Designing an antibody against a UXT-like protein

The target is a UXT-like protein from Spirurina, possibly a single domain of it. The site lies on helices and mixes hydrophobic side chains with charged and polar ones.

Target sequence: MNRSPDECEKYRRFVSERLEVDLADVMKRLNAIVEEIRDYEVLQLAISKIKAAGVKESLETQVNIGRDIFCEAVIAKSDRVIVKLCADIFAELTLDRAEVFIEQRIKLLNLRACLLEKEAHSIRARIHLVLSSLEQLTALH

Starting antibody Fv: VH: QVQLVQSGAEVKKPGSSVKVSCKASGYTFTRLIINWVRQAPGQGLEWIGQINAGDGNTNYNAKFQGRVTITVDKSTTTAYMELSSLRSEDTAVYFCAGGNEYYKYGGFDYWGQGTTVTVSS VL: DIQMTQSPSSLSASVGDRVTITCKASQDIRSKLAWYQQKPGKAPKFLIYYARRRAWGVPDRFSGSGSGTDFTLTISSLQPEDFATYFCQQNYDYPYTFGQGTKLEIK

Computed backbone of the complex, before any changes:
């Protein structure tokens, strides 16, 4: 049951180079998802304010980006973002679809965040188990 | 889980220096970012600065710039905070705390037990 | 420096009450806000990160909300062990700064 100092060092390197790296990666992905949720929530509020104000005139400001492509702060996941037909009709339809899309997206991102939190906890438990086992082995010396 | 164990209480005279230690275990030391936070009696929390235990880079609160030095010793997995030119208003409990370099948005999820520093004439 | 302002400074409540503590940042910190619980003579305990997410092992009765500059911590059904001082902290930019704290007393 006694392990050499070199074997204990191999287990410590496994923790630092594998488990802790995996944990850091999971937490990095969780951080990115949390930021994405916040961005969608800000956009959701902005759309709600636009609809409450009842704007019917064209709000589309042409931002020249080299190809006469328009649309700036609006998240363009709709296939119809490029259509610059009557702004009143297109803008209202885009806002309704955008609200539904954003709501569904936030739900999915929250589910992913929960799964990552569970994964992070599992990795932390493995780290604790390995380090506790090493402490028991070294305490016998 | 990361464990931080700090050195014992200190009583100091004005104008002297104090050096508080913070021994880390339970994680790879060079991946830790160690912060120092103080709390005067009955008061709130005040961030002093931090060190990346891997590369030694520090960030200090400008309030303490010139009086504080934060260092690490990788061989003992210990961080140090030295505060010089002590005044009576430096009387506080000093905590080490932190997350690793991968939790920059997560706040401080582990804390030392605190070290009471009393500065009195 | 980003100033964090908590309110109220203190409050008293009964077991079972819903308690809300607010924290206001002097500038947009997105969601880079943490909440801590501190009992007398102890180090702060990590409760909430990213404004809304509970740290592991934190009871469901604790929740955080808000983004930008206005944030809240809510305890939905106060328990005797929740007597403590609560701090918010921004980790958006150096220097990291804390709110002045909210002392919660339980009758």
């Amino acid at each position: 049951m006694n392990r050499s100092p070199d074997e204990c060092e191999k287990y410590r390197r496994f923790v630092s180079e594998r488990l802790e790296v995996d944990l850091a990666d999971v937490m990095k992905r969780l951080n990115a998802i949390v930021e994405e949720i916040r961005d969608y929530e800000v956009l959701q509020l902005a759309i709600s304010k636009i609809k409450a104000a009842g704007v019917k005139e064209s709000l589309e400001t042409q931002v020249n980006i080299g190809r006469d492509i328009f649309c700036e702060a609006v998240i363009a996941k709709s296939d119809r973002v490029i259509v610059k037909l009557c702004a009143d009709i297109f803008a209202e339809l885009t806002l309704d679809r955008a609200e539904v899309f954003i709501e569904q997206r936030i739900k999915l991102l929250n589910l992913r965040a929960c799964l990552l939190e569970k994964e992070a906890h599992s990795i932390r438990a493995r780290i604790h188990l390995v380090l506790s086992s090493l402490e028991q082995l070294t305490a016998l010396h | 889980q990361v464990q931080l164990v700090q050195s014992g209480a200190e009583v100091k005279k004005p104008g002297s220096s104090v050096k508080v230690s913070c021994k880390a275990s339970g994680y790879t030391f060079t991946r830790l970012i160690i912060n120092w936070v103080r709390q005067a009696p009955g008061q709130g929390l005040e961030w002093i600065g931090q060190i990346n235990a891997g590369d030694g880079n520090t960030n200090y609160n400008a309030k303490f710039q010139g009086r504080v030095t934060i260092t690490v010793d990788k061989s003992t997995t210990t961080a140090y905070m030295e505060l010089s030119s002590l005044r009576s208003e430096d009387t506080a409990v000093y905590f080490c705390a932190g997350g690793n370099e991968y939790y920059k948005y997560g706040g401080f999820d582990y804390w030392g037990q605190g070290t009471t520093v009393t500065v009195s004439s | 420096d980003i100033q964090m302002t908590q309110s109220p400074s203190s409050l008293s409540a009964s077991v079972g009450d819903r308690v809300t503590i607010t924290c206001k940042a002097s500038q947009d910190i997105r969601s880079k806000l943490a909440w801590y619980q501190q009992k007398p003579g102890k180090a702060p305990k990590f409760l909430i990160y990213y404004a809304r997410r509970r740290a592991w092992g934190v009871p469901d009765r604790f929740s955080g909300s808000g983004s930008g500059t206005d944030f809240t911590l809510t305890i939905s059904s106060l328990q005797p062990e929740d007597f403590a001082t609560y701090f918010c902290q921004q980790n958006y930019d150096y220097p990291y700064t804390f709110g002045q704290g909210t002392k919660l007393e339980i009758k």

The prefixes H: and L: mark the binder's heavy and light chains, each numbered sequentially; unprefixed residues belong to the target. All structures, and all verdicts on whether binding rises, falls or holds, come from computation rather than measurement. Each round modifies the best design so far, called the incumbent.

1. What happens with H:p.Tyr27Asn in CDR-H1 and L:p.Tyr50Thr in CDR-L2? The pair is expected to hurt. In the starting design, H:Tyr27 rests against Glu20, while L:Tyr50 hydrogen-bonds to Asn31 and lies against Val34. Both rings give way to small polar groups, and the variant cannot be placed reliably on the target, so its contacts are unknown.

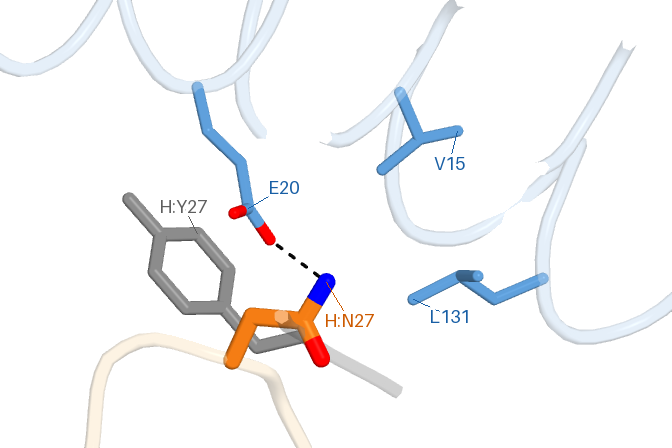
H:p.Tyr27Asn near Val15, Glu20 and Leu131, with the old side chain gray, the new one orange and target residues blue. Each close-up shows one of several predicted models, with close polar atoms joined by dashes; the text follows the consensus of the predictions, so the two can differ.

2. How does H:p.Tyr27Asn fare alone? It too is expected to hurt, and the binding position is again uncertain. This replacement is thus enough to cause a setback. Asparagine may suit the spot beside Glu20 poorly, but there are no dependable contacts to show why.

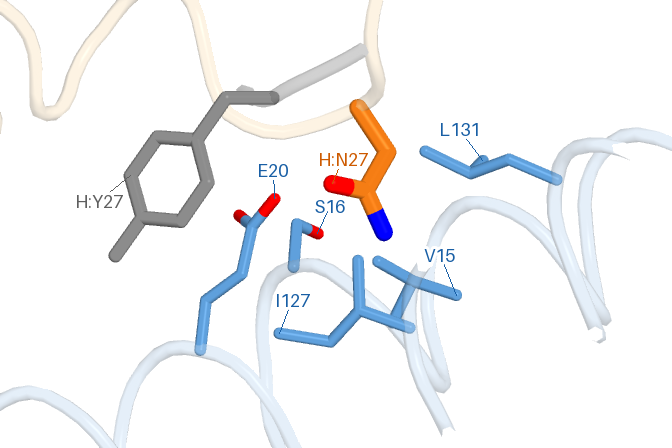
H:p.Tyr27Asn laid onto the earlier pose, near Ser16, Glu20 and Leu131.

3. What about L:p.Lys32Tyr in CDR-L1 with L:p.Arg52Tyr in CDR-L2? Binding is expected to stay about the same, so the incumbent remains. L:Lys32 only grazes Glu35, and its successor finds no lasting partner. L:Tyr52 trades a salt bridge with Glu41 for packing on Ile37 and a hydrogen bond to the Val34 backbone. Gains and losses may simply cancel.

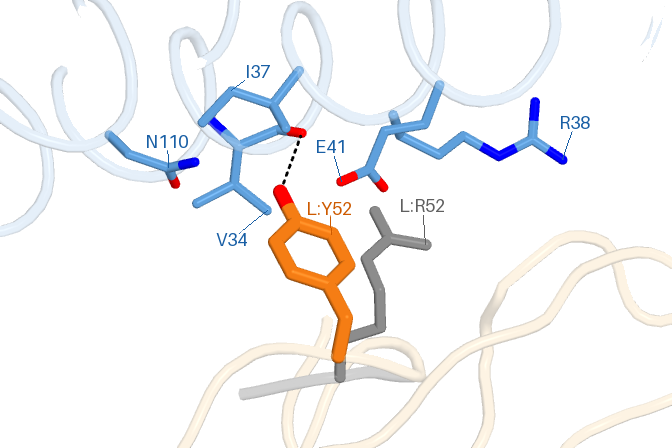
L:p.Arg52Tyr near Val34, Ile37 and Glu41.

4. What follows from H:p.Tyr27Gln with L:p.Arg53Met in CDR-L2? This pair is expected to help greatly, and it becomes the incumbent. H:Gln27 merely brushes Glu20 and Leu131, so a ring is not essential there. L:Arg53 gives up its salt bridge with Glu117, while the flexible, nonpolar methionine settles against Leu30, Val34 and Glu117. The binder shifts, losing several hydrogen bonds but bringing H:Tyr102 onto Val21 and H:Tyr103 onto Glu20 and Ala24. Better hydrophobic packing is a plausible cause, though neither replacement can be credited alone.

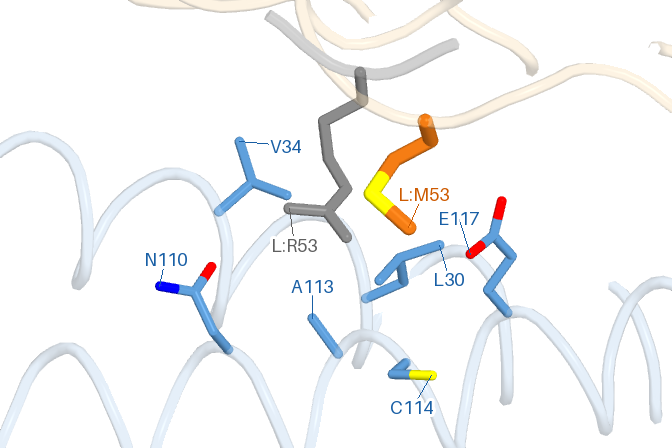
L:p.Arg53Met near Leu30, Val34 and Glu117.

5. What is the effect of H:p.Asp109Gly in CDR-H3 with L:p.Arg30Asn in CDR-L1? Together they are expected to hurt. Glycine forfeits the salt bridge from H:Asp109 to Arg124. L:Arg30 packs against Glu35 and Arg38 and pairs its charge with Glu35, whereas asparagine offers just a hydrogen bond to Arg38. The binder also moves. Losing two salt bridges probably outweighs any relief from separating the like charges of L:Arg30 and Arg38.

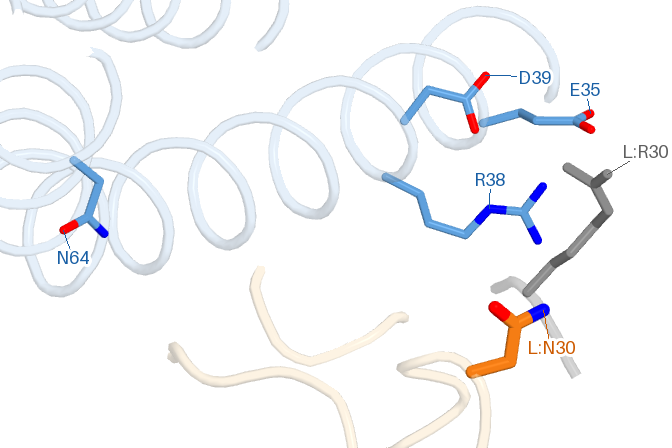
L:p.Arg30Asn near Glu35, Arg38 and Asp39.

6. How do H:p.Gly26Ser in CDR-H1 and L:p.Arg54Val in CDR-L2 fare? The pair is expected to hurt badly. In the incumbent, H:Gly26 hardly reaches Leu131, and the backbone of L:Arg54 hydrogen-bonds to Glu117 and His121. A branched valine might distort that backbone, but the variant has no trustworthy pose, and either replacement could be responsible.

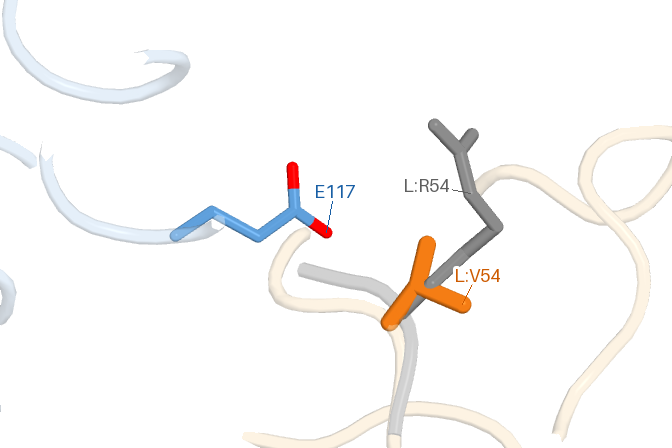
L:p.Arg54Val laid onto the earlier pose, near Glu117.

7. What if CDR-L1 receives both L:p.Arg30Gln and L:p.Lys32Leu? These replacements are expected to hurt. Glutamine still leans on Arg38 but cannot form the salt bridge with Glu35. Leucine loses the hydrogen bond that L:Lys32 now makes to Asn31 and gains no stable contact. The pose shifts as well. Together with round 5, this suggests that the loop benefits from positive charge near Glu35.

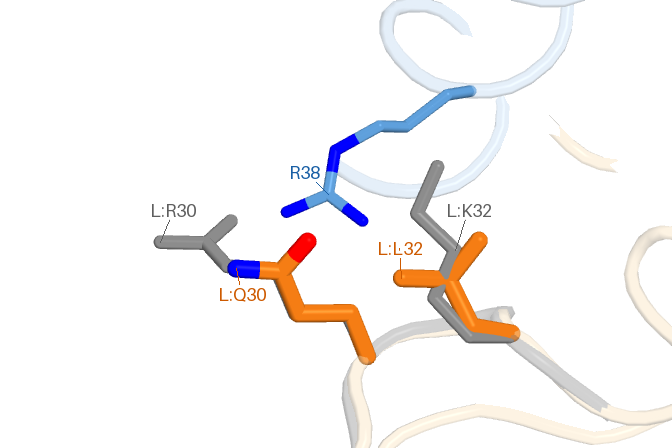
L:p.Arg30Gln and L:p.Lys32Leu near Arg38, with the old binder laid onto the new pose.

8. What does H:p.Tyr102His do in CDR-H3? It is expected to hurt severely. The tyrosine lies against Val21, while histidine contacts Ala24 instead, and nearby H:Tyr105 loses its hydrogen bond and packing with Arg124. The smaller, more polar ring may support the loop less well on this nonpolar stretch of helix.

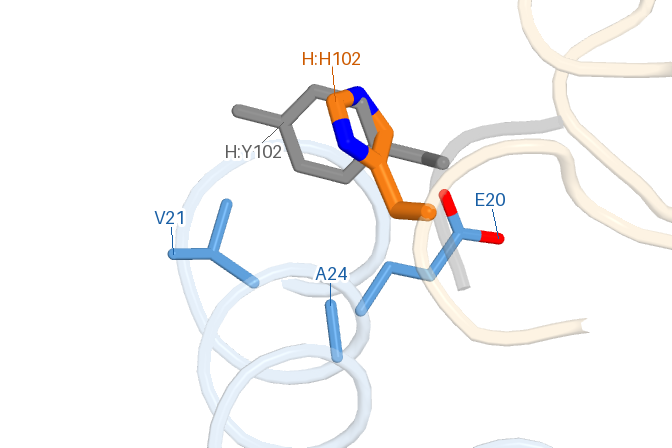
H:p.Tyr102His near Glu20, Val21 and Ala24.

9. And L:p.Met53Phe in CDR-L2? The replacement is expected to help, and it is carried into a new incumbent. Phenylalanine keeps methionine's contacts with Leu30, Val34 and Glu117 and adds Ala113, while some heavy-chain contacts rearrange. Its broad, rigid ring probably covers this mostly hydrophobic patch more fully.

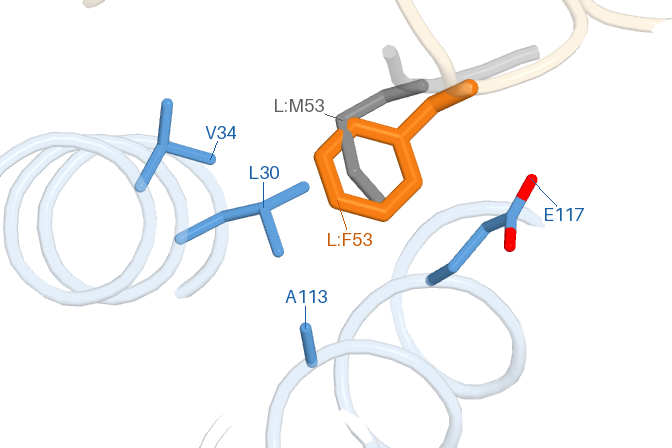
L:p.Met53Phe near Leu30, Val34, Ala113 and Glu117.

10. What comes of L:p.Ala55Gly in the same loop? It is expected to make little difference and is not kept. Alanine and glycine both just skim His121, so the methyl group seems to contribute little. Elsewhere, H:Gln1 gains a hydrogen bond to the Arg124 backbone, H:Tyr110 loses one to Arg124, and L:Trp56 slips off His121.

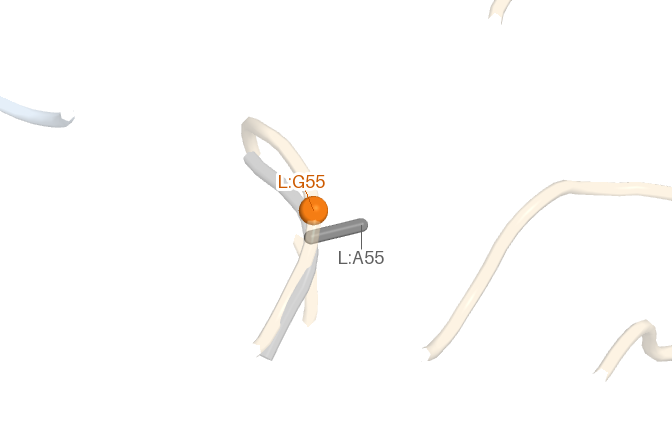
L:p.Ala55Gly, with no target residue close enough to be drawn.

11. How does L:p.Asp28Tyr in CDR-L1 compare? This one is expected to hurt. Aspartate forms a salt bridge with Arg38, which tyrosine exchanges for a hydrogen bond and packing. Hydrogen bonds from L:Arg30 to the Glu35 backbone and from L:Ser67 to Arg38 also disappear. A neutral ring appears to be a poorer partner for Arg38 than a carboxylate.

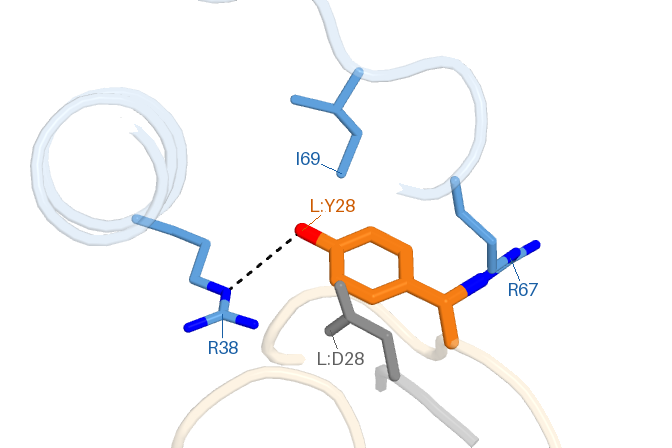
L:p.Asp28Tyr near Arg38, Arg67 and Ile69.

12. What happens when L:p.Arg30Lys joins the framework replacement L:p.Tyr49Asn? The combination is expected to hurt a great deal. In the incumbent, L:Arg30 forms salt bridges with Glu35 and Asp39, and L:Tyr49 covers Met27 and Leu30. Lysine keeps the charge but has fewer hydrogen-bond donors, while asparagine offers little nonpolar surface. Either could matter, and the variant's placement is too uncertain to tell.

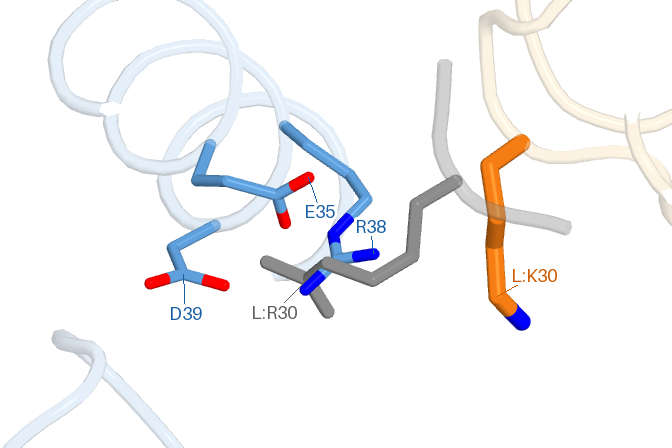
L:p.Arg30Lys near Glu35, Arg38 and Asp39.

13. What about H:p.Gly26Tyr with L:p.Asp28Glu? The two are expected to help, and both enter the incumbent. Where glycine scarcely meets Leu131, H:Tyr26 reaches Glu20 with a hydrogen bond, although H:Thr28 loses its backbone bond to that residue. L:Glu28 preserves the salt bridge with Arg38 using a longer side chain. The gain could come from either replacement or both.

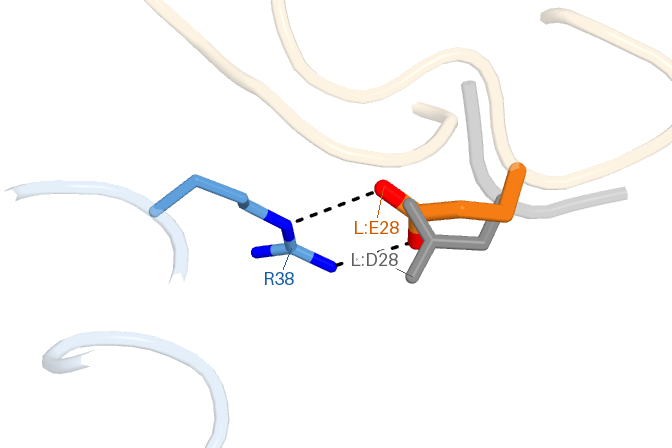
L:p.Asp28Glu beside Arg38.

14. What is the effect of H:p.Tyr103Phe in CDR-H3? Removing this one hydroxyl is expected to hurt sharply. The tyrosine hydrogen-bonds to Arg124 and packs against Glu20, Leu23, Ala24 and Met27. Phenylalanine instead lies along Met27, Leu30, Asn31 and Val34, and as the binder shifts, H:Tyr26 and H:Arg31 lose their bonds to Glu20. The hydroxyl probably anchors the ring at the right place along the helix.

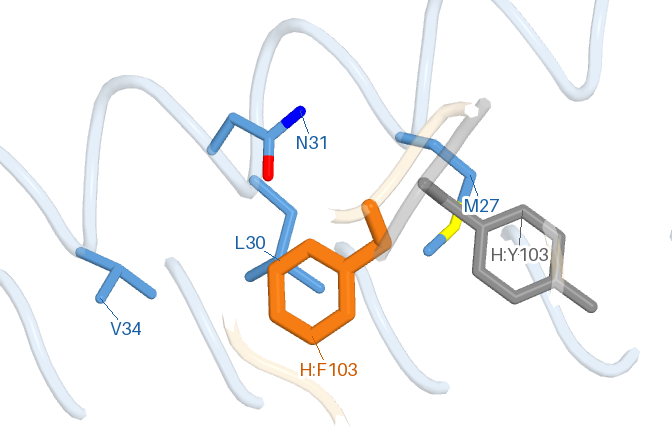
H:p.Tyr103Phe near Met27, Leu30, Asn31 and Val34, with the old binder laid onto the new pose.

The best design overall comes from round 13. Relative to the start, it carries H:p.Gly26Tyr, H:p.Tyr27Gln, L:p.Asp28Glu and L:p.Arg53Phe. It is predicted to bind far better, and its interface is modelled with confidence.

Final sequence: VH: QVQLVQSGAEVKKPGSSVKVSCKASYQTFTRLIINWVRQAPGQGLEWIGQINAGDGNTNYNAKFQGRVTITVDKSTTTAYMELSSLRSEDTAVYFCAGGNEYYKYGGFDYWGQGTTVTVSS VL: DIQMTQSPSSLSASVGDRVTITCKASQEIRSKLAWYQQKPGKAPKFLIYYARFRAWGVPDRFSGSGSGTDFTLTISSLQPEDFATYFCQQNYDYPYTFGQGTKLEIK

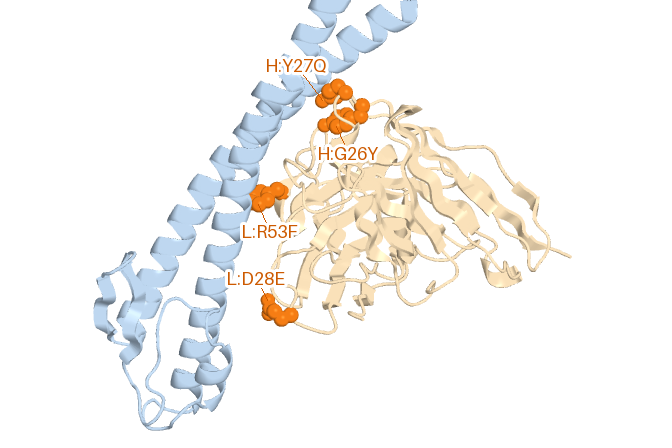
The final complex, with the target pale blue, the binder pale orange and side chains that differ from the start as orange spheres.

For this target, the predictions favor aromatic rings on the nonpolar surfaces, with matched charges around them. Single replacements give the clearest support: tyrosine at H:102 beside Val21 and Ala24, tyrosine at H:103 to pack there and bond to Arg124, phenylalanine at L:53 over Leu30, Val34 and Ala113, and an acidic side chain at L:28 facing Arg38.

Paired replacements suggest, less firmly, keeping L:Arg30 and L:Lys32 near Glu35, H:Asp109 opposite Arg124, L:Tyr49 over Met27 and Leu30, and L:Arg54 with its backbone bonds to Glu117 and His121. They also support tyrosine at H:26 and glutamine at H:27. The predictions argue against asparagine at H:27, histidine at H:102, removing the hydroxyl at H:103, and trading the charge at L:28 for a neutral ring.